User: What surface does this 67-residue minibinder cover on its target, a thioredoxin fold domain-containing protein from Flammeovirga?

Target: MFTLPTKLIQLRNNNHLREILDNNQKVILDFSTDWCPPCRVMEGTIANLTFELEGKAIVVKVDPEKFKDIADQYKIKGIPYFVGVVDNIESGRAHGIVPIQQLKNMINE

Starting binder: MTEEELEKKFAELARKMSALEEKHKKDPEYKKGPKKAWELFEADPEFHELVREFQEWLRAYIEFYRQ

Computed backbone of the complex, before any changes:
């Protein structure tokens, strides 16, 4: 957000998630909503993460209220919640307000 | 600022956020749902200052690791 024009990808439907996972070796799922104060705090971190990972990994926002089946699959408890996926295998997770390096570490970046 | 100072500042800001969440959890409007809870934070100048402090911290963090 601050100096970064790159947009965070927002998940549109379940097929869109499959496309993302099938076409990208490294993915970070950002489970968050618009009505979430700690998610608001993390907006700058996520914007910078998305910029730094351009060409290396995909960061996608998943609204757990719209995609309850996906949130249940990953057993999301509370938001914001972050899940790293490498080669279609979960590689790490973090929740709440965390520094950007912790998010990169989930996918070995 | 050193890596240790950055980590300590982050922990301080995280504690402030936790305290702010506890403050608003006491308000009966908080239990009415996430949108009502959000409105409590949006109206709170302390929340907006905390967001600004996290943004400043993030800027310092990125500058430290850019070397």
């Amino acid at each position: 957000m601050f100096t970064l024009p790159t947009k965070l990808i927002q998940l549109r439907n379940n097929n869109h998630l499959r496309e993302i996972l099938d076409n990208n070796q490294k993915v970070i799922l950002d489970f968050s909503t618009d009505w979430c104060p700690p998610c608001r705090v993390m907006e700058g971190t996520i914007a910078n993460l998305t910029f730094e990972l351009e060409g290396k990994a995909i960061v996608v926002k998943v609204d757990p209220e719209k995609f309850k089946d996906i949130a249940d699959q990953y057993k999301i408890k509370g938001i914001p919640y972050f899940v790293g996926v490498v080669d279609n295998i979960e590689s790490g997770r973090a929740h709440g307000i965390v520094p950007i390096q912790q998010l990169k570490n989930m996918i070995n970046e | 600022m050193t890596e240790e100072e950055l980590e300590k500042k982050f922990a301080e800001l995280a504690r402030k956020m936790s305290a702010l969440e506890e403050k608003h959890k006491k308000d009966p409007e908080y239990k009415k749902g996430p949108k009502k809870a959000w409105e409590l934070f949006e109206a709170d100048p302390e929340f907006h200052e905390l967001v600004r402090e996290f943004q400043e911290w993030l800027r310092a963090y990125i500058e430290f690791y850019r070397q």

Expert: It covers the target's Trp35-Cys36-Pro37-Pro38 stretch, the helical face from Arg40 to Asn48, and a greasy patch from Ile97 to Ile100. All structures and binding outcomes here are computer predictions, not measurements.

User: Imagine a mutant differing from the starting binder only by Phe47Val. How does its affinity compare?

Expert: Predicted affinity is much lower. Phe47, in binder helix 4, lies against the target's Pro37 and Arg40. Valine probably cannot reach as far, and the mutant has no reliable placement.

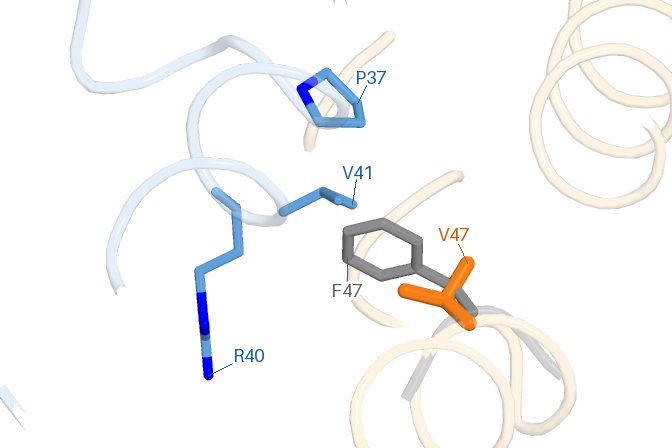
Phe47Val laid onto the earlier pose near target Pro37, Arg40 and Val41, with the old side chain gray, the new orange and target residues blue. Here and below, any dashes link polar atoms that lie close in one sampled model; a bond that most other predictions lack is treated as absent in the text.

User: How does Phe47Trp affect the thermodynamic favourability of binding?

Expert: Predicted favourability falls steeply. The pose is again uncertain; tryptophan may be too bulky beside the target's Pro37 and Arg40.

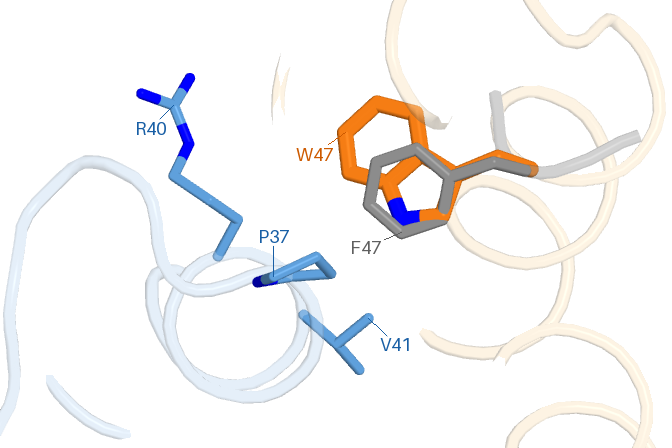
Phe47Trp near target Pro37, Arg40 and Val41.

User: Up, down or flat for Phe47Leu?

Expert: Far down, by prediction, with no dependable pose. Smaller and larger hydrophobic replacements both fare badly, suggesting that phenylalanine's particular shape matters.

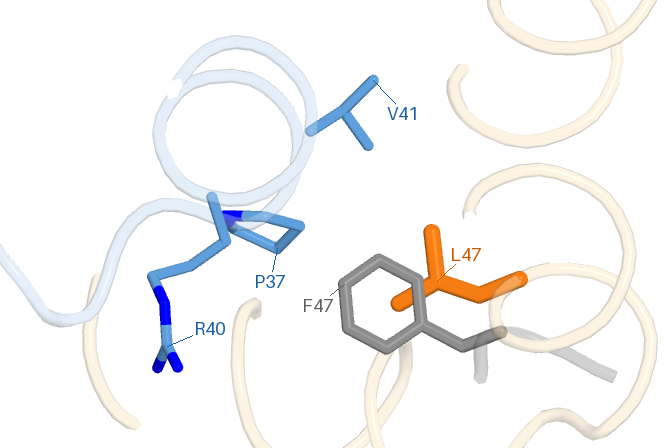
Phe47Leu near target Pro37, Arg40 and Val41.

User: How does affinity compare with Pro34Leu?

Expert: It is predicted to be much lower. Pro34, in binder helix 3, only grazes the target's Trp35 and Glu65, so its contacts hardly explain why the mutant finds no convincing pose.

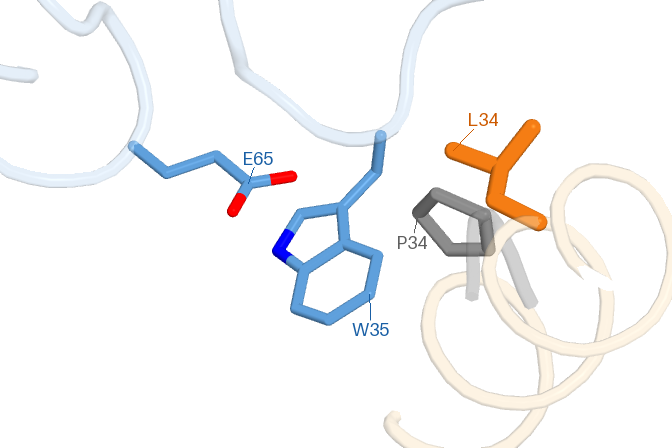
Pro34Leu near target Trp35 and Glu65.

User: Does Phe54Ile change how favourable binding is?

Expert: Computed favourability drops sharply. Phe54, in binder helix 4, spans the target's Val41 and Ile97. Isoleucine may be too compact to bridge them, though its placement is uncertain.

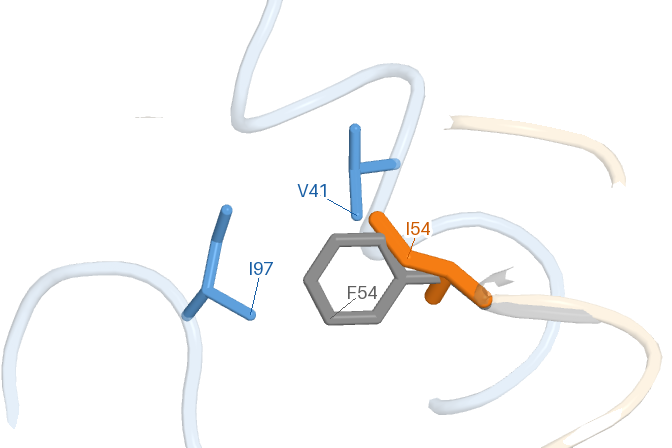
Phe54Ile laid onto the earlier pose near target Val41 and Ile97.

User: Which way does Phe10Met move binding?

Expert: Down, in the prediction. Phe10, in binder helix 1, covers the target's Ile97, Val98 and Pro99. Methionine does too, while binder Leu58 gains target Thr45 and binder Tyr61 gains target Pro99. A flexible chain perhaps fits less snugly than the ring.

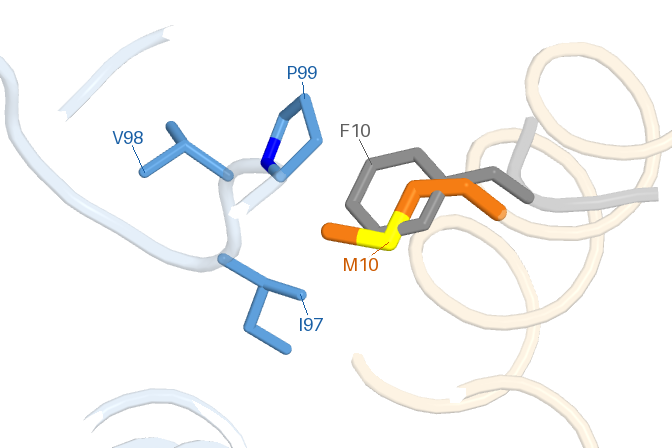
Phe10Met near target Ile97, Val98 and Pro99.

User: What affinity would Phe10Val have?

Expert: Much lower, the model predicts, with no trustworthy pose. Valine is probably too short to cover that patch.

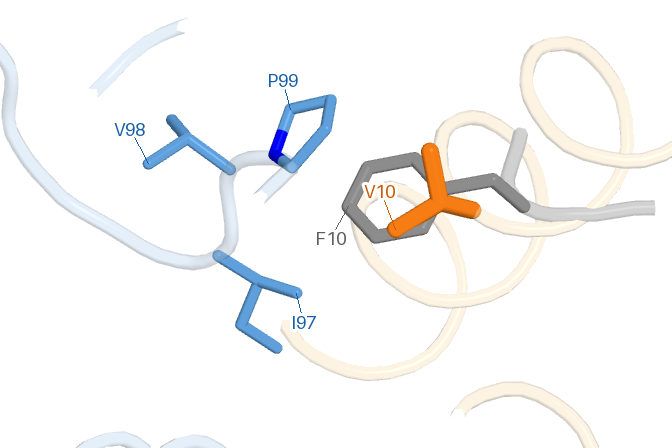
Phe10Val near target Ile97, Val98 and Pro99.

User: Is binding more or less favourable with Phe10Tyr?

Expert: Far less, as computed. Tyrosine keeps the ring and adds a hydroxyl, but there is no reliable pose to show why this costs so much.

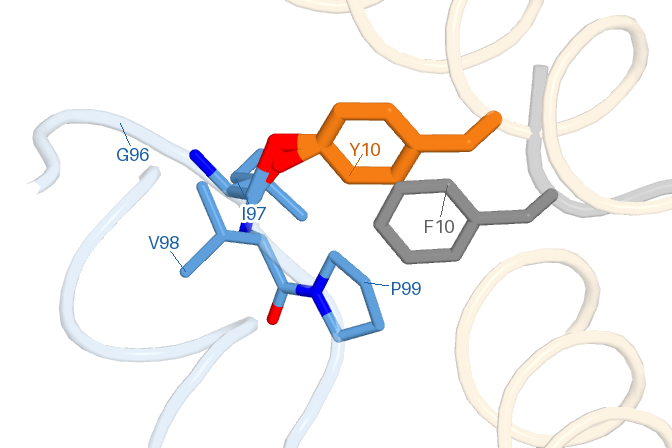
Phe10Tyr near target Gly96, Ile97, Val98 and Pro99.

User: Up, down or flat for Leu58Asp?

Expert: Far up, by prediction. Leu58, in binder helix 4, rests against the target's Gly44 and Asn48. Aspartate keeps Gly44 and hydrogen-bonds to the side chain and backbone of target Thr45, which suggests this spot suits a short polar acceptor. Binder Tyr61 also touches and hydrogen-bonds to target Glu52, and binder Ala14 meets target Ile97. This becomes the best design so far, carrying Asp58 forward.

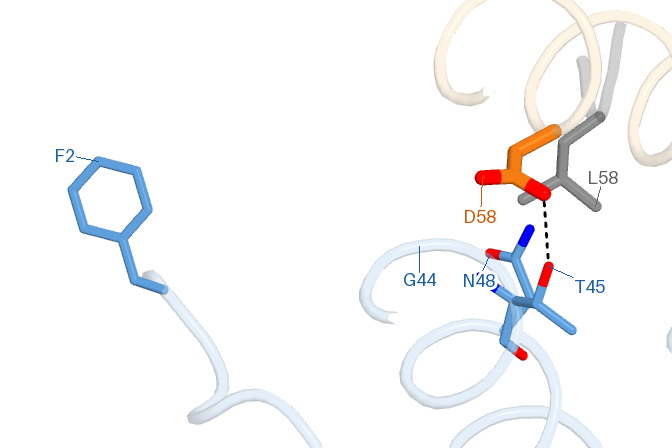
Leu58Asp near target Phe2, Gly44, Thr45 and Asn48.

User: Imagine Phe10Tyr on that design. How does affinity compare?

Expert: Predicted affinity is roughly unchanged. Tyrosine retains the target's Ile97, Val98 and Pro99, adding hydrogen bonds to Thr45 and the Val98 backbone. These may only repay the cost of burying a hydroxyl. The swap's effect evidently depends on the background, and Phe10 stays.

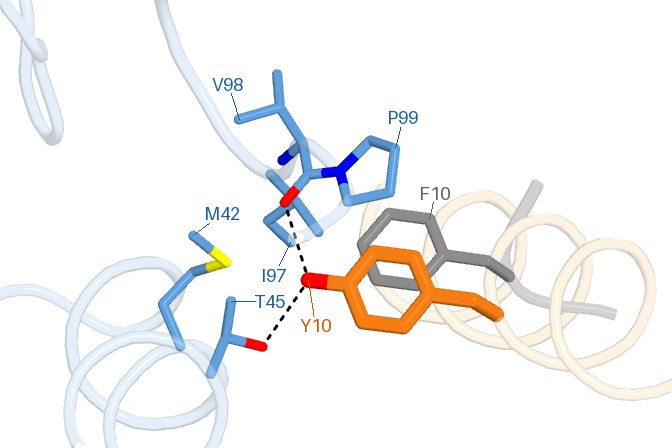
Phe10Tyr near target Met42, Thr45, Ile97, Val98 and Pro99.

User: How does Arg66Lys affect favourability?

Expert: It goes down in the model. Arg66, ending binder helix 4, leans on the target's Phe51, whereas lysine holds no lasting contact. Binder Ala14 also loses target Ile97. Arginine's flat tip may suit the aromatic ring better.

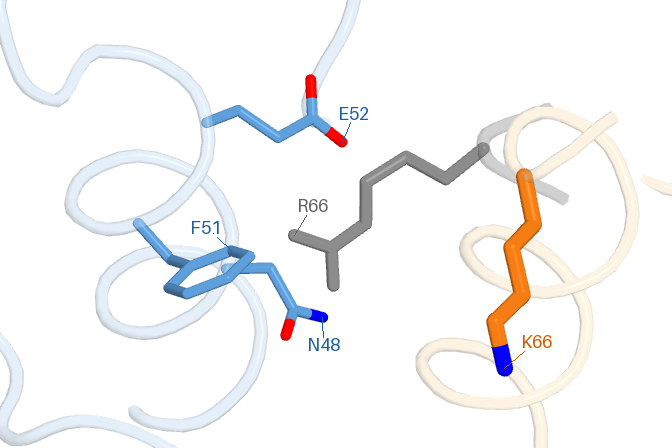
Arg66Lys near target Asn48, Phe51 and Glu52.

User: Which way does binding go with Val51Pro?

Expert: Far down, as predicted. Binder Val51 touches target Arg40; proline touches Val41 instead. Binder Phe47, Gln55 and Trp57 gain contacts, but Ala14 and Asp58 lose some, and Tyr61 loses its bond to target Glu52. Proline probably distorts helix 4.

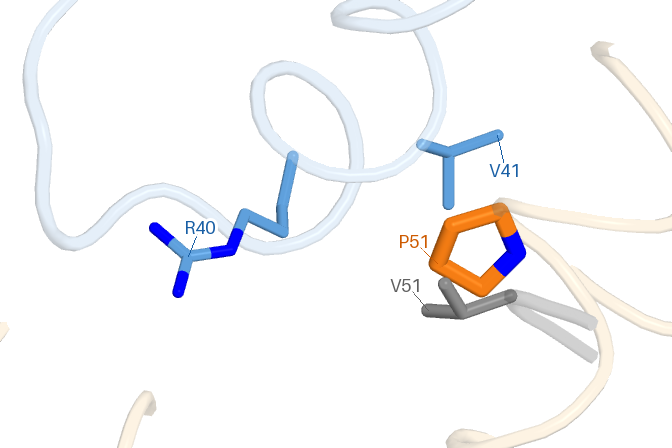
Val51Pro near target Arg40 and Val41.

User: And the affinity with Pro34Asp?

Expert: Comparable, the model predicts. Where proline skims the target's Trp35 and Glu65, aspartate puts a negative charge near Glu65 at no evident cost. Proline is thus not essential, though it stays. The contacts don't explain leucine's different result on the starting binder.

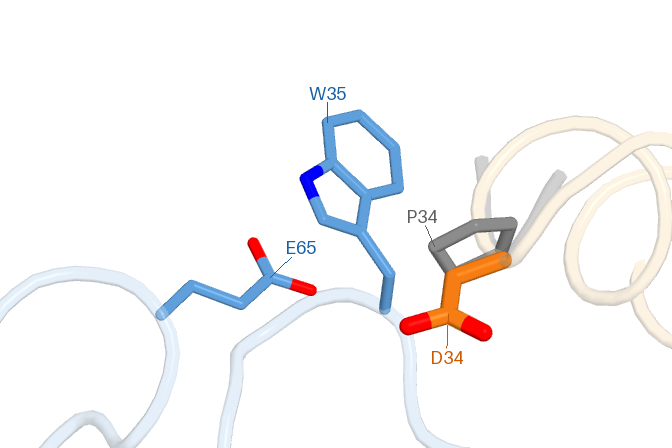
Pro34Asp near target Trp35 and Glu65.

User: What happens to favourability with Phe41Trp?

Expert: It is computed to fall. Both rings, in binder helix 3, meet the target's Pro37, but the larger may shift the binder. Its Trp57 gains target Pro99 and Asp58 slides from Gly44 toward Thr45, while the Ala14 contact and Tyr61 hydrogen bond disappear.

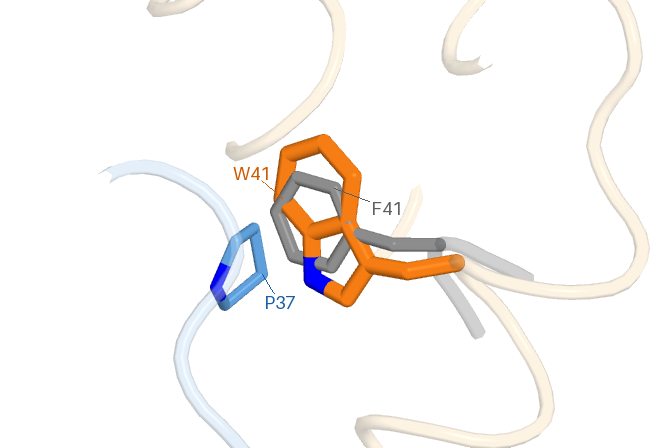
Phe41Trp near target Pro37.

User: Up, down or flat for Phe10His?

Expert: Far down, by prediction. Histidine still touches the target's Ile97, Val98 and Pro99, but its smaller, polar ring probably suits them poorly, and it lacks tyrosine's hydrogen bonds.

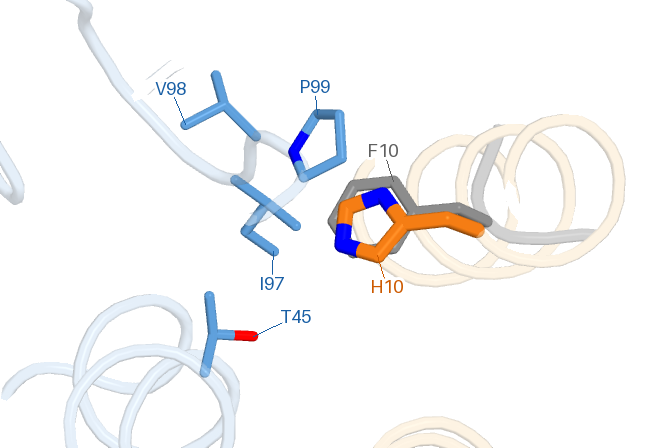
Phe10His near target Thr45, Ile97, Val98 and Pro99.

User: How does affinity compare with Phe41Leu?

Expert: Predicted affinity is much lower, and the pose is unresolved. Together with the tryptophan result, this suggests that target Pro37 prefers a flat ring of phenylalanine's size.

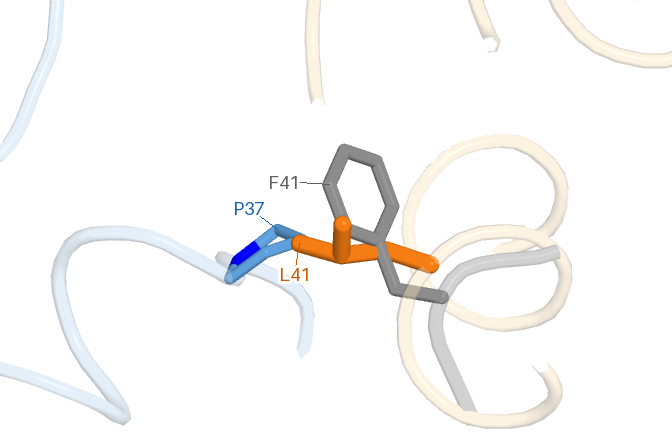
Phe41Leu laid onto the earlier pose near target Pro37.

User: Does Ile62Asn alter favourability?

Expert: It is essentially unaffected in the model. In binder helix 4, isoleucine's nonpolar contact with target Asn48 becomes a hydrogen bond, and binder Glu21 gains target Pro38. The trade seems even, and Ile62 stays.

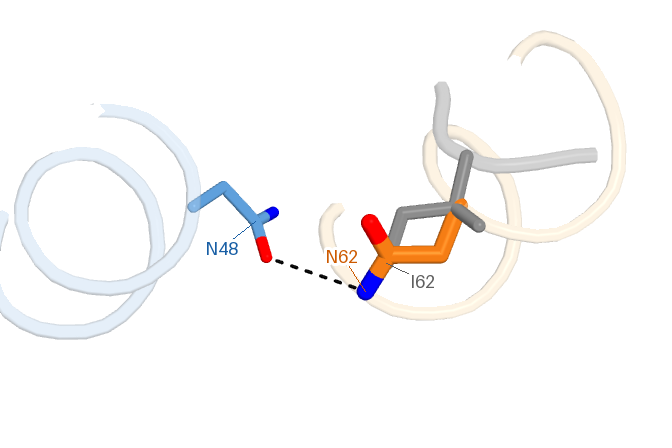
Ile62Asn near target Asn48.

User: Which way does Ala14Ile move binding?

Expert: Up, by prediction. Ala14, in binder helix 1, already touches target Ile97, and isoleucine probably fills that space more fully. Binder Trp57 and Tyr61 gain target Pro99, and Asp58 moves from Gly44 toward Thr45. Binder Met17 loses Ile97, and Tyr61 loses its bond to target Glu52. This swap is kept.

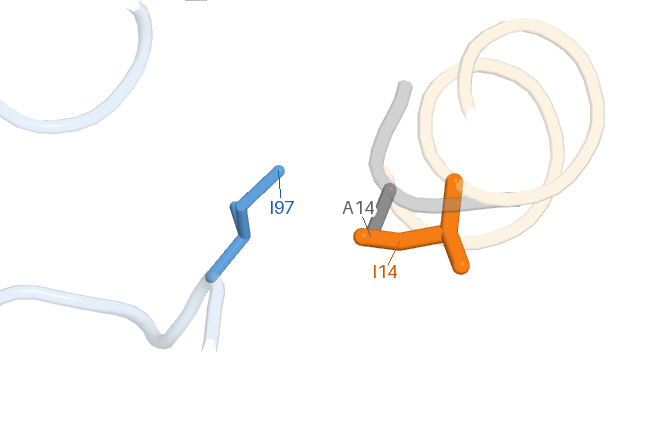
Ala14Ile near target Ile97.

User: Which design is best overall?

Expert: Leu58Asp+Ala14Ile, which has a confidently modelled interface and is predicted to bind far better than the start.

Final binder: MTEEELEKKFAELIRKMSALEEKHKKDPEYKKGPKKAWELFEADPEFHELVREFQEWDRAYIEFYRQ

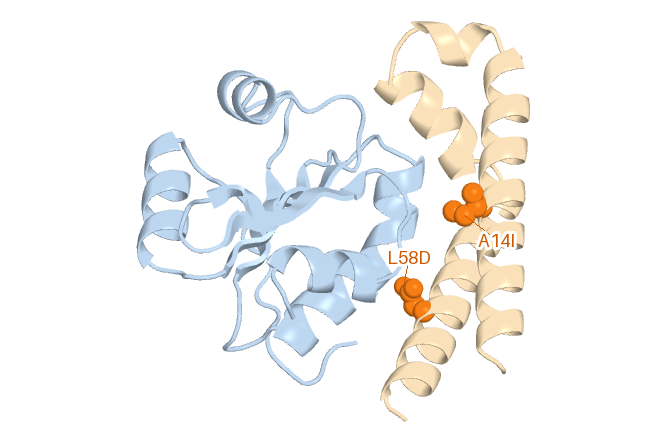
The final complex, target pale blue and binder pale orange, with the Leu58Asp and Ala14Ile side chains as orange spheres.

User: So what does this target want from a binder?

Expert: The predictions favor closely fitted hydrophobic side chains with a polar anchor. That means binder phenylalanines at 41 and 47 over target Pro37, at 54 across target Val41 and Ile97, and at 10 over target Ile97 to Pro99. They also favor binder Ile14 against target Ile97, binder Asp58 hydrogen-bonded to target Thr45, and arginine over lysine at binder position 66. Binder Met17, Lys35, Trp38, Trp57 and Tyr61 also line the interface, but no swap tests them.

With Asp58 present, the binder tolerates Tyr10, Asp34 or Asn62, each without predicted gain. The predictions argue against resizing the phenylalanines at 41, 47 and 54, against methionine, valine or histidine at 10, and against leucine at 34 or proline at 51.